# Design review: a nanobody against PilT

The nanobody covered a mostly helical surface of the twitching motility protein PilT from Eubacteriales. Two helical stretches and their adjoining loops presented aromatic and aliphatic side chains, interspersed with polar groups.

Target sequence: MIKVVHGGKGVGKTRYLVDDAHSFLNDCKGEIVFIDTGNKLITGLKHQIRLVNVRDFPVDNLYSFYGFISGMIAANFDIVAVYVDRLDAVLEKDPDYKTFFDKVKLLSEQFNIRFMFSVSGNIKDIPDYVTSIKISPAVNL

Starting nanobody sequence: QLQLVESGGGLVQAGGSMRLSCAASRNIGNFIMGWHRQAPGKQRELVAKIKDDGAGYADSVKGRFTISRDNTKNTVYLQMNSLKVEDTAVYYCAAFDIDSFEAYWGQGTQVTVSS

In silico complex, binder last:
């Protein structure tokens, strides 16, 4: 399963990912990894979820990020889900989302791993197998 | 560049055992090897995976199935014990190259578990 959550800045994409991770944590047997690409600490993430900040590593393009994810999964067979906040920040130099998702599909199928990504703004060329979720600004509810 | 050929499938009674083999066309030391299955009308699911001495299993097969490999023979095995009718599926060998990040699939072998 591969999902992407997209929408404008500040519309609640990070919260959506955190809430989904907490919901999945209740249903899964395994380790959940949450990859943060931002420079602000994510708050409210349950301690059972492994937080990884890619700013600590030389990850700044499609291939280096795919290699990073692949290496993490290869080293830890207990991983069952990977959440990525701000995929657009990593792929800024090479915004080929279709190629990236095609590669992630290999990992998802080979290892039965749930993937969910957030992207700031609109996203184009999303493969049919990726569930796209757009978050719009809340209307005072 | 990597060919995978499954063998050992067939008909078995519930409660019985069966061993599947996957012969690889070259050395599998740099690969994560796995077994997947696809039951009629269902999506393909991961059954077991192995890298070096570490193995992982789907919950539905834990305690009944064992994945192993023999690097000298470039072969991966799936020992299936206490078989259930629900285990009836086409079983596929899979490989993931940790150096190139490429994935490979076998043609599949049928396993039928009769009640």
């Amino acid at each position: 399963m591969i999902k992407v959550v997209h929408g404008g800045k500040g519309v609640g994409k990070t919260r959506y990912l955190v809430d989904d991770a907490h919901s999945f944590l209740n249903d899964c047997k395994g380790e959940i990894v949450f990859i943060d690409t931002g420079n602000k600490l994510i708050t409210g993430l349950k301690h059972q979820i492994r937080l990884v900040n890619v700013r600590d590593f030389p990850v700044d393009n499609l291939y280096s990020f795919y290699g990073f994810i692949s290496g993490m999964i290869a080293a830890n067979f207990d991983i069952v889900a990977v959440y990525v906040d701000r995929l657009d920040a990593v792929l800024e130099k090479d915004p080929d989302y279709k190629t990236f998702f095609d590669k992630v599909k290999l990992l998802s199928e080979q290892f039965n791993i749930r993937f969910m990504f957030s992207v700031s703004g609109n996203i184009k060329d999303i493969p049919d197998y990726v569930t796209s979720i757009k978050i719009s600004p809340a209307v005072n509810l | 560049q990597l060919q995978l050929v499954e063998s050992g499938g067939g008909l078995v009674q519930a409660g019985g055992s069966m061993r599947l083999s996957c012969a690889a066309s070259r050395n599998i030391g740099n690969f994560i090897m796995g077994w997947h299955r696809q039951a009629p009308g269902k999506q393909r699911e991961l059954v077991a995976k192995i890298k070096d001495d570490g193995a992982g299993y789907a919950d539905s097969v834990k305690g009944r199935f064992t994945i192993s490999r023999d690097n000298t023979k470039n072969t991966v095995y799936l020992q299936m014990n206490s078989l259930k009718v629900e285990d009836t599926a086409v079983y596929y060998c899979a490989a993931f190259d940790i150096d190139s990040f490429e994935a490979y699939w076998g043609q599949g072998t049928q396993v039928t578990v009769s009640s």

Numbering is sequential along each chain and follows no antibody scheme. All structures and effects on binding were computed predictions, and none was measured.

In the starting model, binder Ile32 lay against target Ala74, Phe77 and Phe111, while binder Lys49 and Lys51 met target Phe77. In CDR3, binder Phe96 rested on target Leu107, Gln110 and Phe111. Each mutant was compared with its parent, the best design up to that point, and all mutations were in the binder.

## CDR3 and CDR2 across the target helices

The first mutant carried leucine in place of Ala95, which grazed target Gln110, and tyrosine in place of Phe101, which lay on target Tyr66, Gly67 and Ser70 and hydrogen-bonded to that tyrosine through its backbone. When these were introduced, predicted binding weakened greatly. The binder could not be placed reliably. Added bulk may have crowded either site.

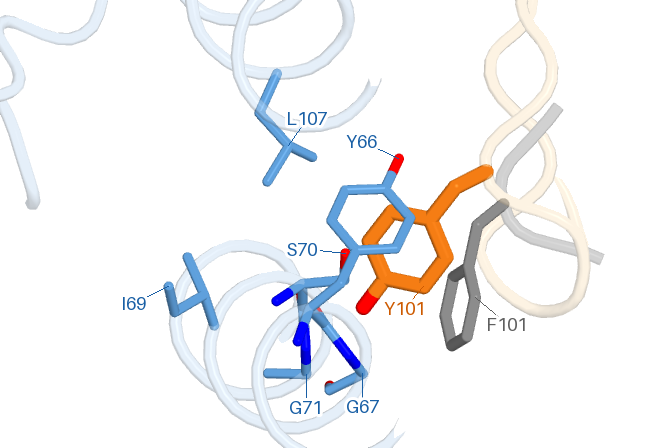
Tyrosine (orange) in place of Phe101 (gray), overlaid on the parent's pose, with target residues including Tyr66, Gly67 and Ser70 in blue. Here and below, any dashes link polar atoms that lie close in one sampled model; the text counts only contacts that most of the models share.

Next came lysine in place of Gly54, at the fringe of target Phe77, and glycine in place of Phe101, removing the ring beside target Tyr66. What this pair did to predicted binding was strengthen it, and both were kept. Lys54 hydrogen-bonded to the backbone of target Ala75, Gly101 retained the backbone bond to target Tyr66, and binder Ile98 gained contact with target Ala74. The ring seemed dispensable, although neither mutation could be credited alone.

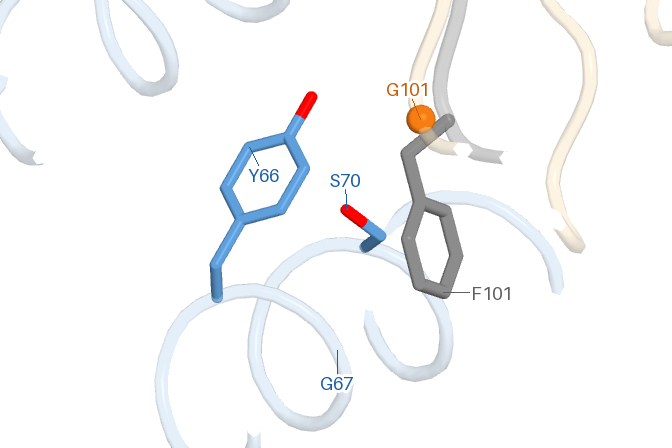
Glycine in place of Phe101, with target Tyr66, Gly67 and Ser70.

Tryptophan in place of Lys49, which leaned on target Phe77 and hydrogen-bonded to its backbone, was paired with threonine in place of Tyr104, then only marginally in contact with target Gln110. The predicted verdict was a severely impaired binder. No dependable bound arrangement emerged. A rigid indole probably could not reproduce the reach of lysine's amino group, but the threonine may also have contributed.

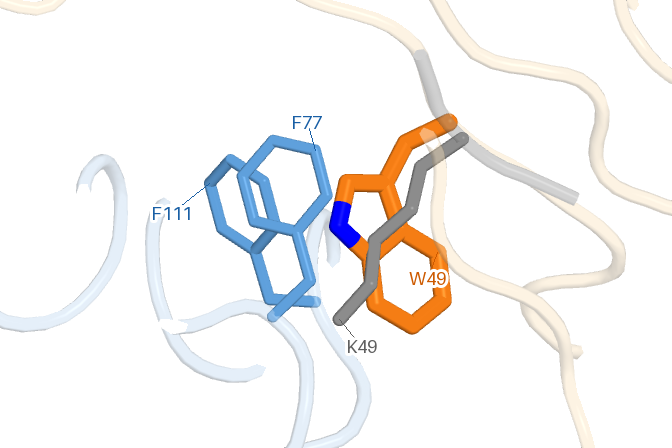
Tryptophan in place of Lys49, with target Phe77 and Phe111.

Another mutant had tyrosine in place of Ala55, which skirted target Phe77, and proline in place of Ala103, which touched target Leu106 and Gln110. With these introduced, modelled binding improved, and this became the parent. Tyr55 stayed peripheral, and Pro103 touched only target Leu106. Binder Ala95 gained a backbone hydrogen bond to target Gln110, while binder Trp105 lost contact with that glutamine. The exchange suggested a shift in CDR3 but did not clearly explain the gain.

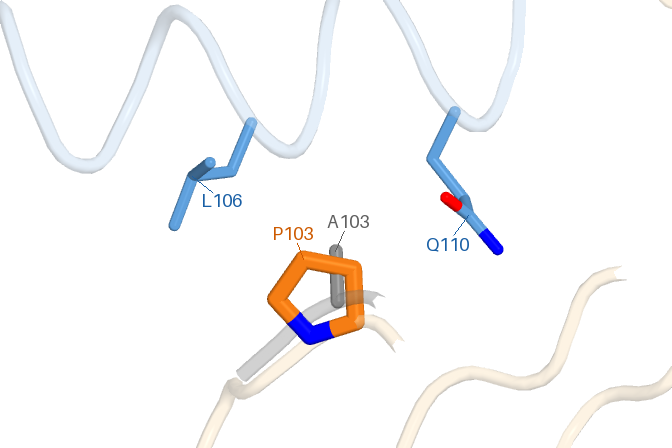
Proline in place of Ala103, with target Leu106 and Gln110.

## The lysines beside target Phe77

Asparagine in place of Lys49 and glutamate in place of Lys51 altered two side chains that rested on target Phe77. Their effect on predicted binding was to weaken it sharply, leaving no credible pose. Lysine can lay a long hydrocarbon stem along an aromatic ring, which these shorter polar residues would probably do poorly.

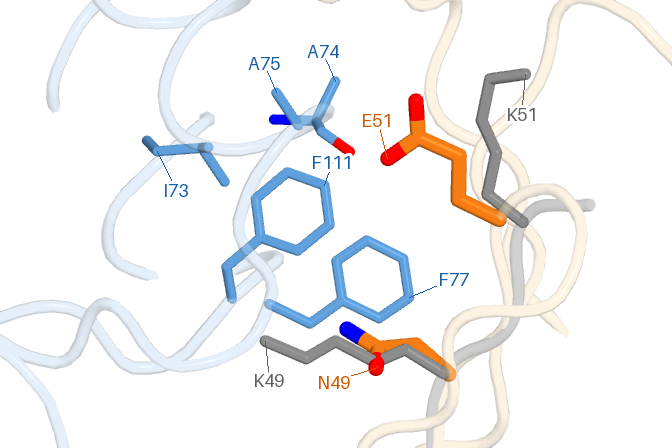
Asparagine in place of Lys49 and glutamate in place of Lys51, overlaid on the parent's pose near target Ala74, Phe77 and Phe111.

Tryptophan in place of Lys51, again at target Phe77, came with glutamate in place of Gly56, which hardly reached that residue. The computed verdict was a much poorer binder. Its position on the target was uncertain. The indole may have been too large, or CDR2 may have needed glycine's flexibility.

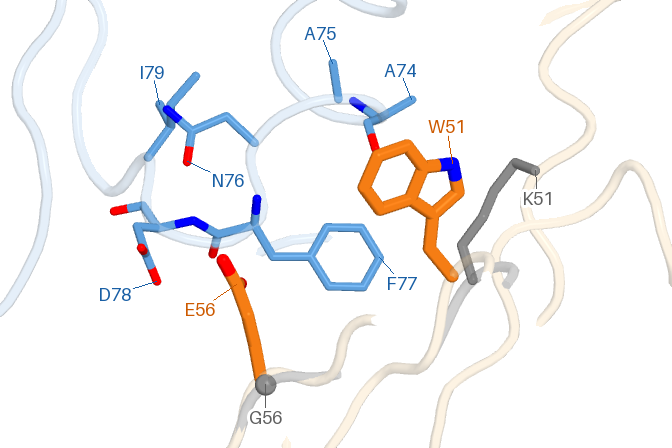
Tryptophan in place of Lys51 and glutamate in place of Gly56, overlaid on the parent's pose near target Asn76, Phe77 and Asp78.

## The hydrophobic patch around target Phe111

Phenylalanine in place of Ile32 enlarged the side chain touching target Ala74, Phe77 and Phe111, while tyrosine in place of Ala94 enlarged one that brushed target Gln110. Once both were introduced, predicted binding fell steeply. The complex had no convincing geometry, perhaps because one or both rings lacked room.

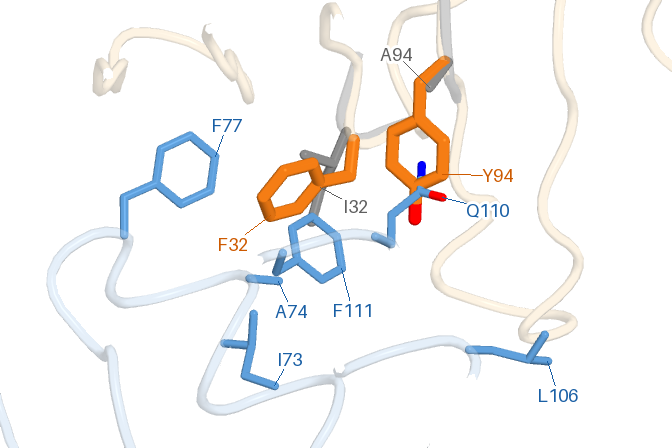
Phenylalanine in place of Ile32 and tyrosine in place of Ala94, overlaid on the parent's pose near target Ala74, Phe77, Gln110 and Phe111.

Phenylalanine in place of Lys54, which by then lay against target Phe77, accompanied histidine in place of Phe96, which contacted target Ser70, Leu107, Gln110 and Phe111. What they did to modelled binding was weaken it greatly. No trustworthy pose remained. The more polar imidazole plausibly suited this greasy patch less well, though losing the lysine could also have mattered.

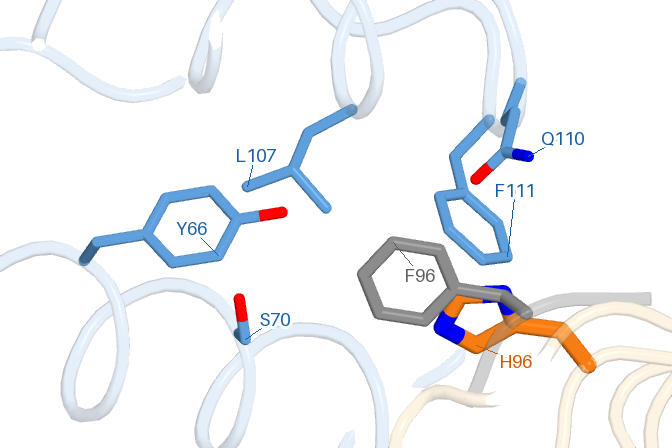
Histidine in place of Phe96, with target Ser70, Leu107, Gln110 and Phe111.

Leucine in place of Ile32, among target Ala74, Phe77 and Phe111, was combined with tyrosine in place of Pro103, on target Leu106. The prediction was a badly impaired binder, with no secure placement. Leucine preserved size and hydrophobicity, so its different branching or the bulky tyrosine may have been responsible.

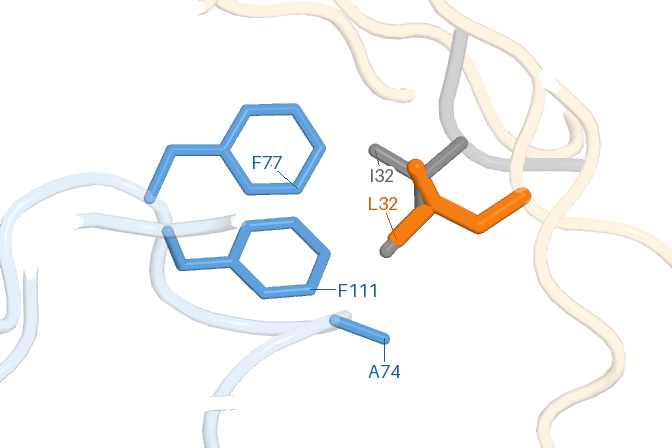
Leucine in place of Ile32, with target Ala74, Phe77 and Phe111.

Arginine in place of Tyr55, at the edge of target Phe77, came with leucine in place of Phe96, the ring against target Leu107 and Phe111. When these were introduced, expected binding became far weaker, and the pose was unresolved. Hydrophobicity without a flat ring may have been insufficient at binder position 96, but the added charge was another possible cause.

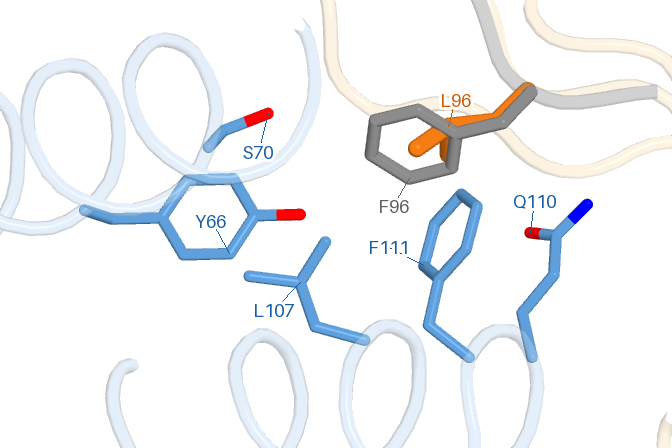
Leucine in place of Phe96, with target Ser70, Leu107, Gln110 and Phe111.

Tryptophan in place of Ile32 and isoleucine in place of Phe96 changed two residues that shared target Phe111. Their effect was a large loss of predicted binding. No reliable contacts could be assigned. The aliphatic and aromatic roles apparently could not be swapped this way, suggesting that shape mattered.

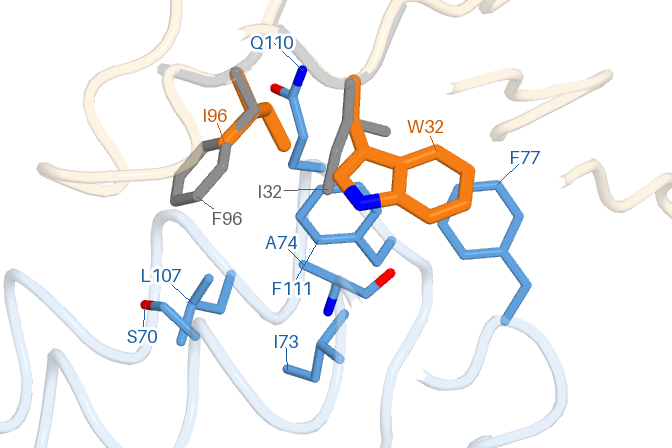
Tryptophan in place of Ile32 and isoleucine in place of Phe96, overlaid on the parent's pose near target Ala74, Phe77, Leu107 and Phe111.

Arginine in place of Ile32 and isoleucine in place of Lys54 both replaced residues touching target Phe77. The modelled verdict was a far weaker binder that lacked a well-defined pose. Burying a charge among nonpolar residues was a likely cost, and isoleucine could offer no side-chain hydrogen bond.

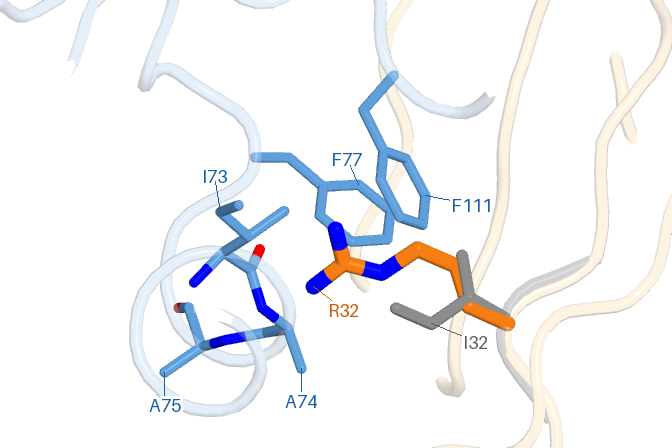
Arginine in place of Ile32, overlaid on the parent's pose near target Ala74, Phe77 and Phe111.

## CDR3 around target Gln110, and the CDR2 rim

The next mutant had leucine in place of Ile98, which touched target Ala74, and alanine in place of Pro103, which touched target Leu106. With these introduced, predicted binding improved, and both were carried forward. Leu98 still met target Ala74, the restored Ala103 reached target Leu106 and Gln110, and binder Trp105 regained its contact with that glutamine. Fuller packing there may have helped. Proline had arrived in an improved mutant too, however, so its individual effect remained unknown.

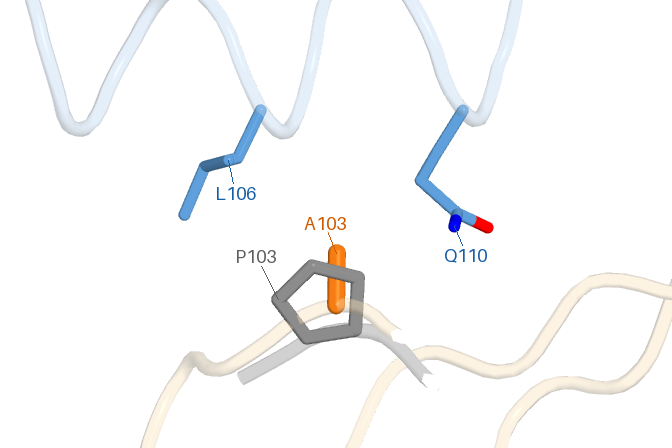
Alanine in place of Pro103, with target Leu106 and Gln110.

Serine in place of Gly101 and arginine in place of Tyr104 changed residues whose backbones now hydrogen-bonded to target Tyr66 and Gln110, respectively. What this did to computed binding was weaken it greatly. Ser101 touched target Tyr66 without the bond, and Arg104 made no lasting contact. Binder Lys54 also lost a hydrogen bond to the backbone of target Ala74, and binder Phe96 left target Ser70. Such scattered losses suggested that the binder had shifted.

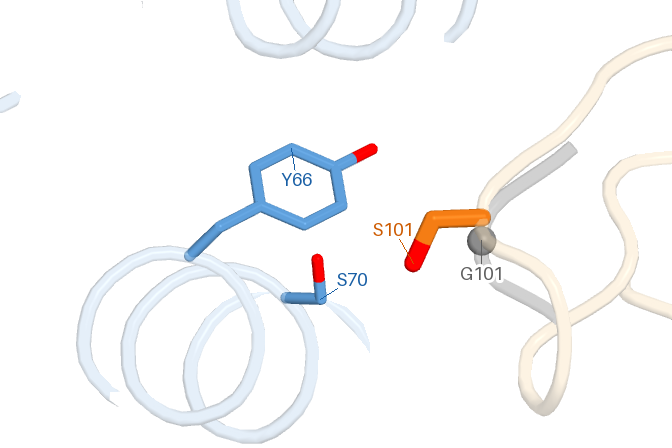
Serine in place of Gly101, with target Tyr66 and Ser70.

Tryptophan in place of Tyr55, on the margin of target Phe77, was paired with threonine in place of Tyr104, a backbone partner of target Gln110. The predicted verdict was a heavily impaired binder. Trp55 remained marginal and Thr104 had no stable contact. Binder His36 and Lys54 lost hydrogen bonds to the backbones of target Gln110 and Ala74, respectively, and binder Phe96 traded target Ser70 for Leu106. Tyr104 may have helped hold CDR3 in position.

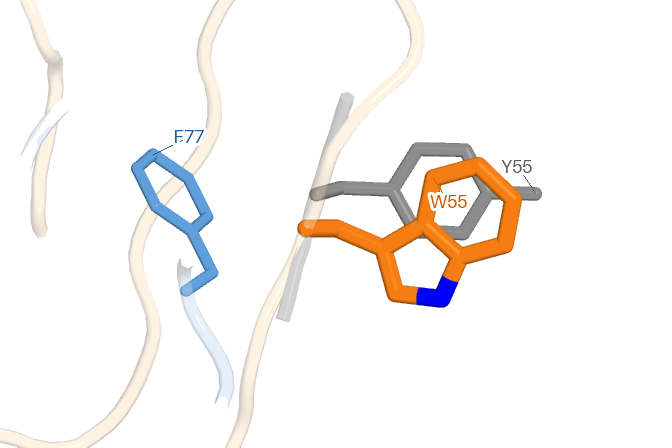
Tryptophan in place of Tyr55, with target Phe77.

The same sites, near target Phe77 and Gln110, then received aspartate in place of Tyr55 and arginine in place of Tyr104. When these were introduced, predicted binding weakened. Asp55 scarcely met the target, Arg104 found no consistent partner, and binder Phe96 lost contact with target Gln110. This again suggested a supporting role for Tyr104, though the decline was milder than in the other mutants that replaced it.

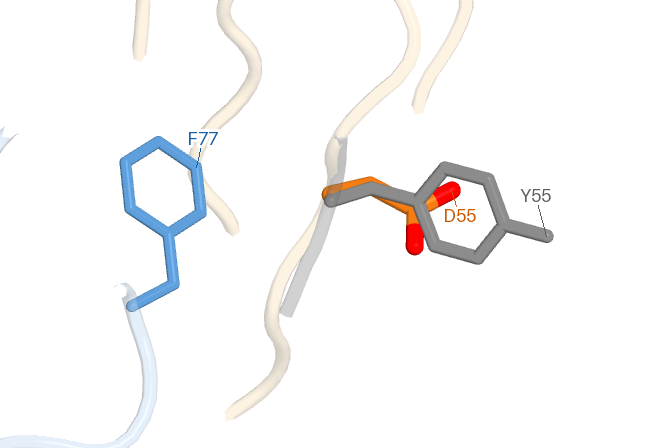
Aspartate in place of Tyr55, with target Phe77.

Glutamine in place of Ile50, which only brushed target Phe77, came with tyrosine in place of Ala95, whose backbone bonded to target Gln110. Their effect on modelled binding was to weaken it. Gln50 stayed peripheral, Tyr95 kept the bond, and binder Glu102 gained a salt bridge with target Lys103. However, binder Lys54 lost its bond to target Ala75 and binder Phe96 lost contact with target Gln110, which may have outweighed the new ion pair.

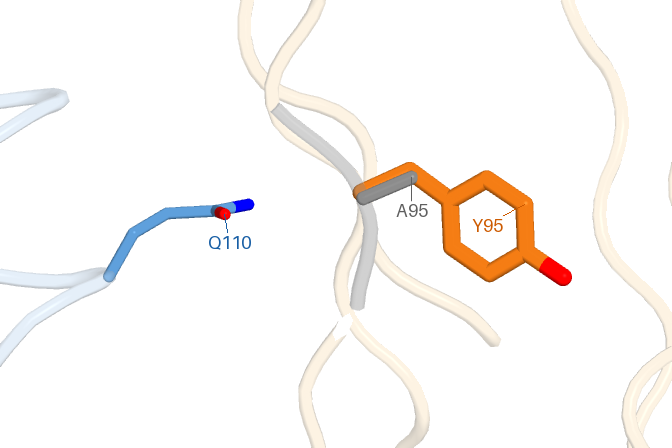
Tyrosine in place of Ala95, with target Gln110.

Threonine in place of Ala94, which grazed target Gln110, accompanied tryptophan in place of Phe96, which spanned target Ser70, Leu107, Gln110 and Phe111. The computed verdict was a much weaker binder. Thr94 hydrogen-bonded to target Gln110, and Trp96 exchanged target Ser70 for Leu106. Binder Leu98 parted from target Ala74, and binder Ala103 and Trp105 from target Gln110. The larger ring may have displaced its neighbours.

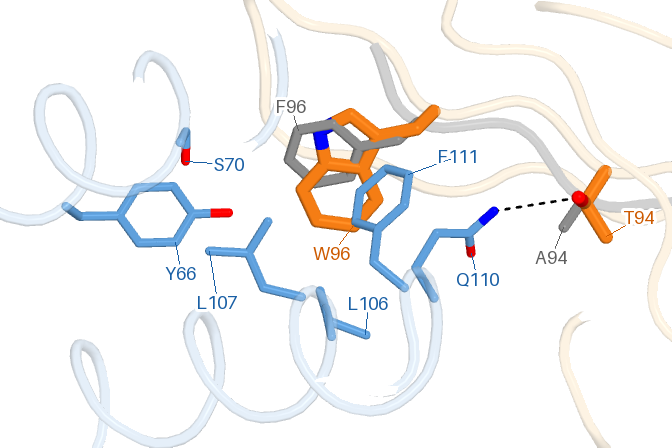
Tryptophan in place of Phe96 and threonine in place of Ala94, with target Ser70, Leu106, Leu107, Gln110 and Phe111.

## The interface as a whole

The best design was the mutant that introduced Leu98 and restored Ala103. Relative to the start, it carried lysine in place of Gly54, tyrosine in place of Ala55, leucine in place of Ile98 and glycine in place of Phe101. Its predicted binding was far better than the start's, with moderate confidence in the modelled interface.

Final nanobody sequence: QLQLVESGGGLVQAGGSMRLSCAASRNIGNFIMGWHRQAPGKQRELVAKIKDDKYGYADSVKGRFTISRDNTKNTVYLQMNSLKVEDTAVYYCAAFDLDSGEAYWGQGTQVTVSS

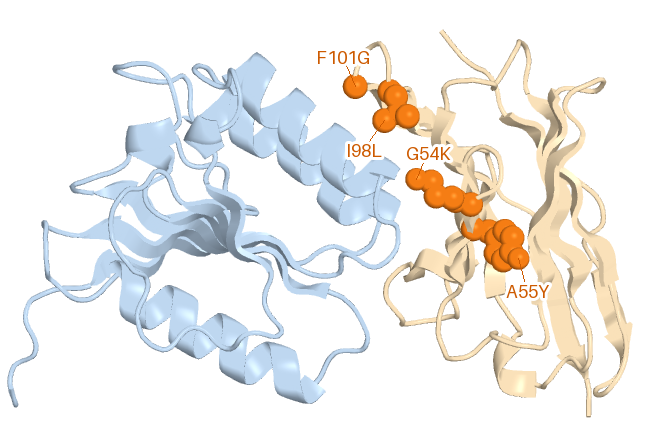
The final complex, with the target pale blue, the binder pale orange and the side chains that differ from the start as orange spheres.

Because mutations came in pairs, preferences at single positions remained inferences. The predictions favored closely fitted hydrophobic side chains around target Phe111, namely isoleucine at binder position 32 and phenylalanine at 96. They favored long lysines at binder positions 49, 51 and 54 against target Phe77, with 49 and 54 also bonding to the target backbone.

In CDR3, they favored glycine at 101 for a backbone bond to target Tyr66 and an aliphatic residue at 98 against target Ala74. Target Gln110 was best surrounded by small binder residues at 95 and 103, together with binder His36, Tyr104 and Trp105. The changes to avoid, on these predictions, were reshaping or adding polarity at binder positions 32 and 96, replacing those three lysines or Tyr104, and gaining a polar contact at the expense of existing packing.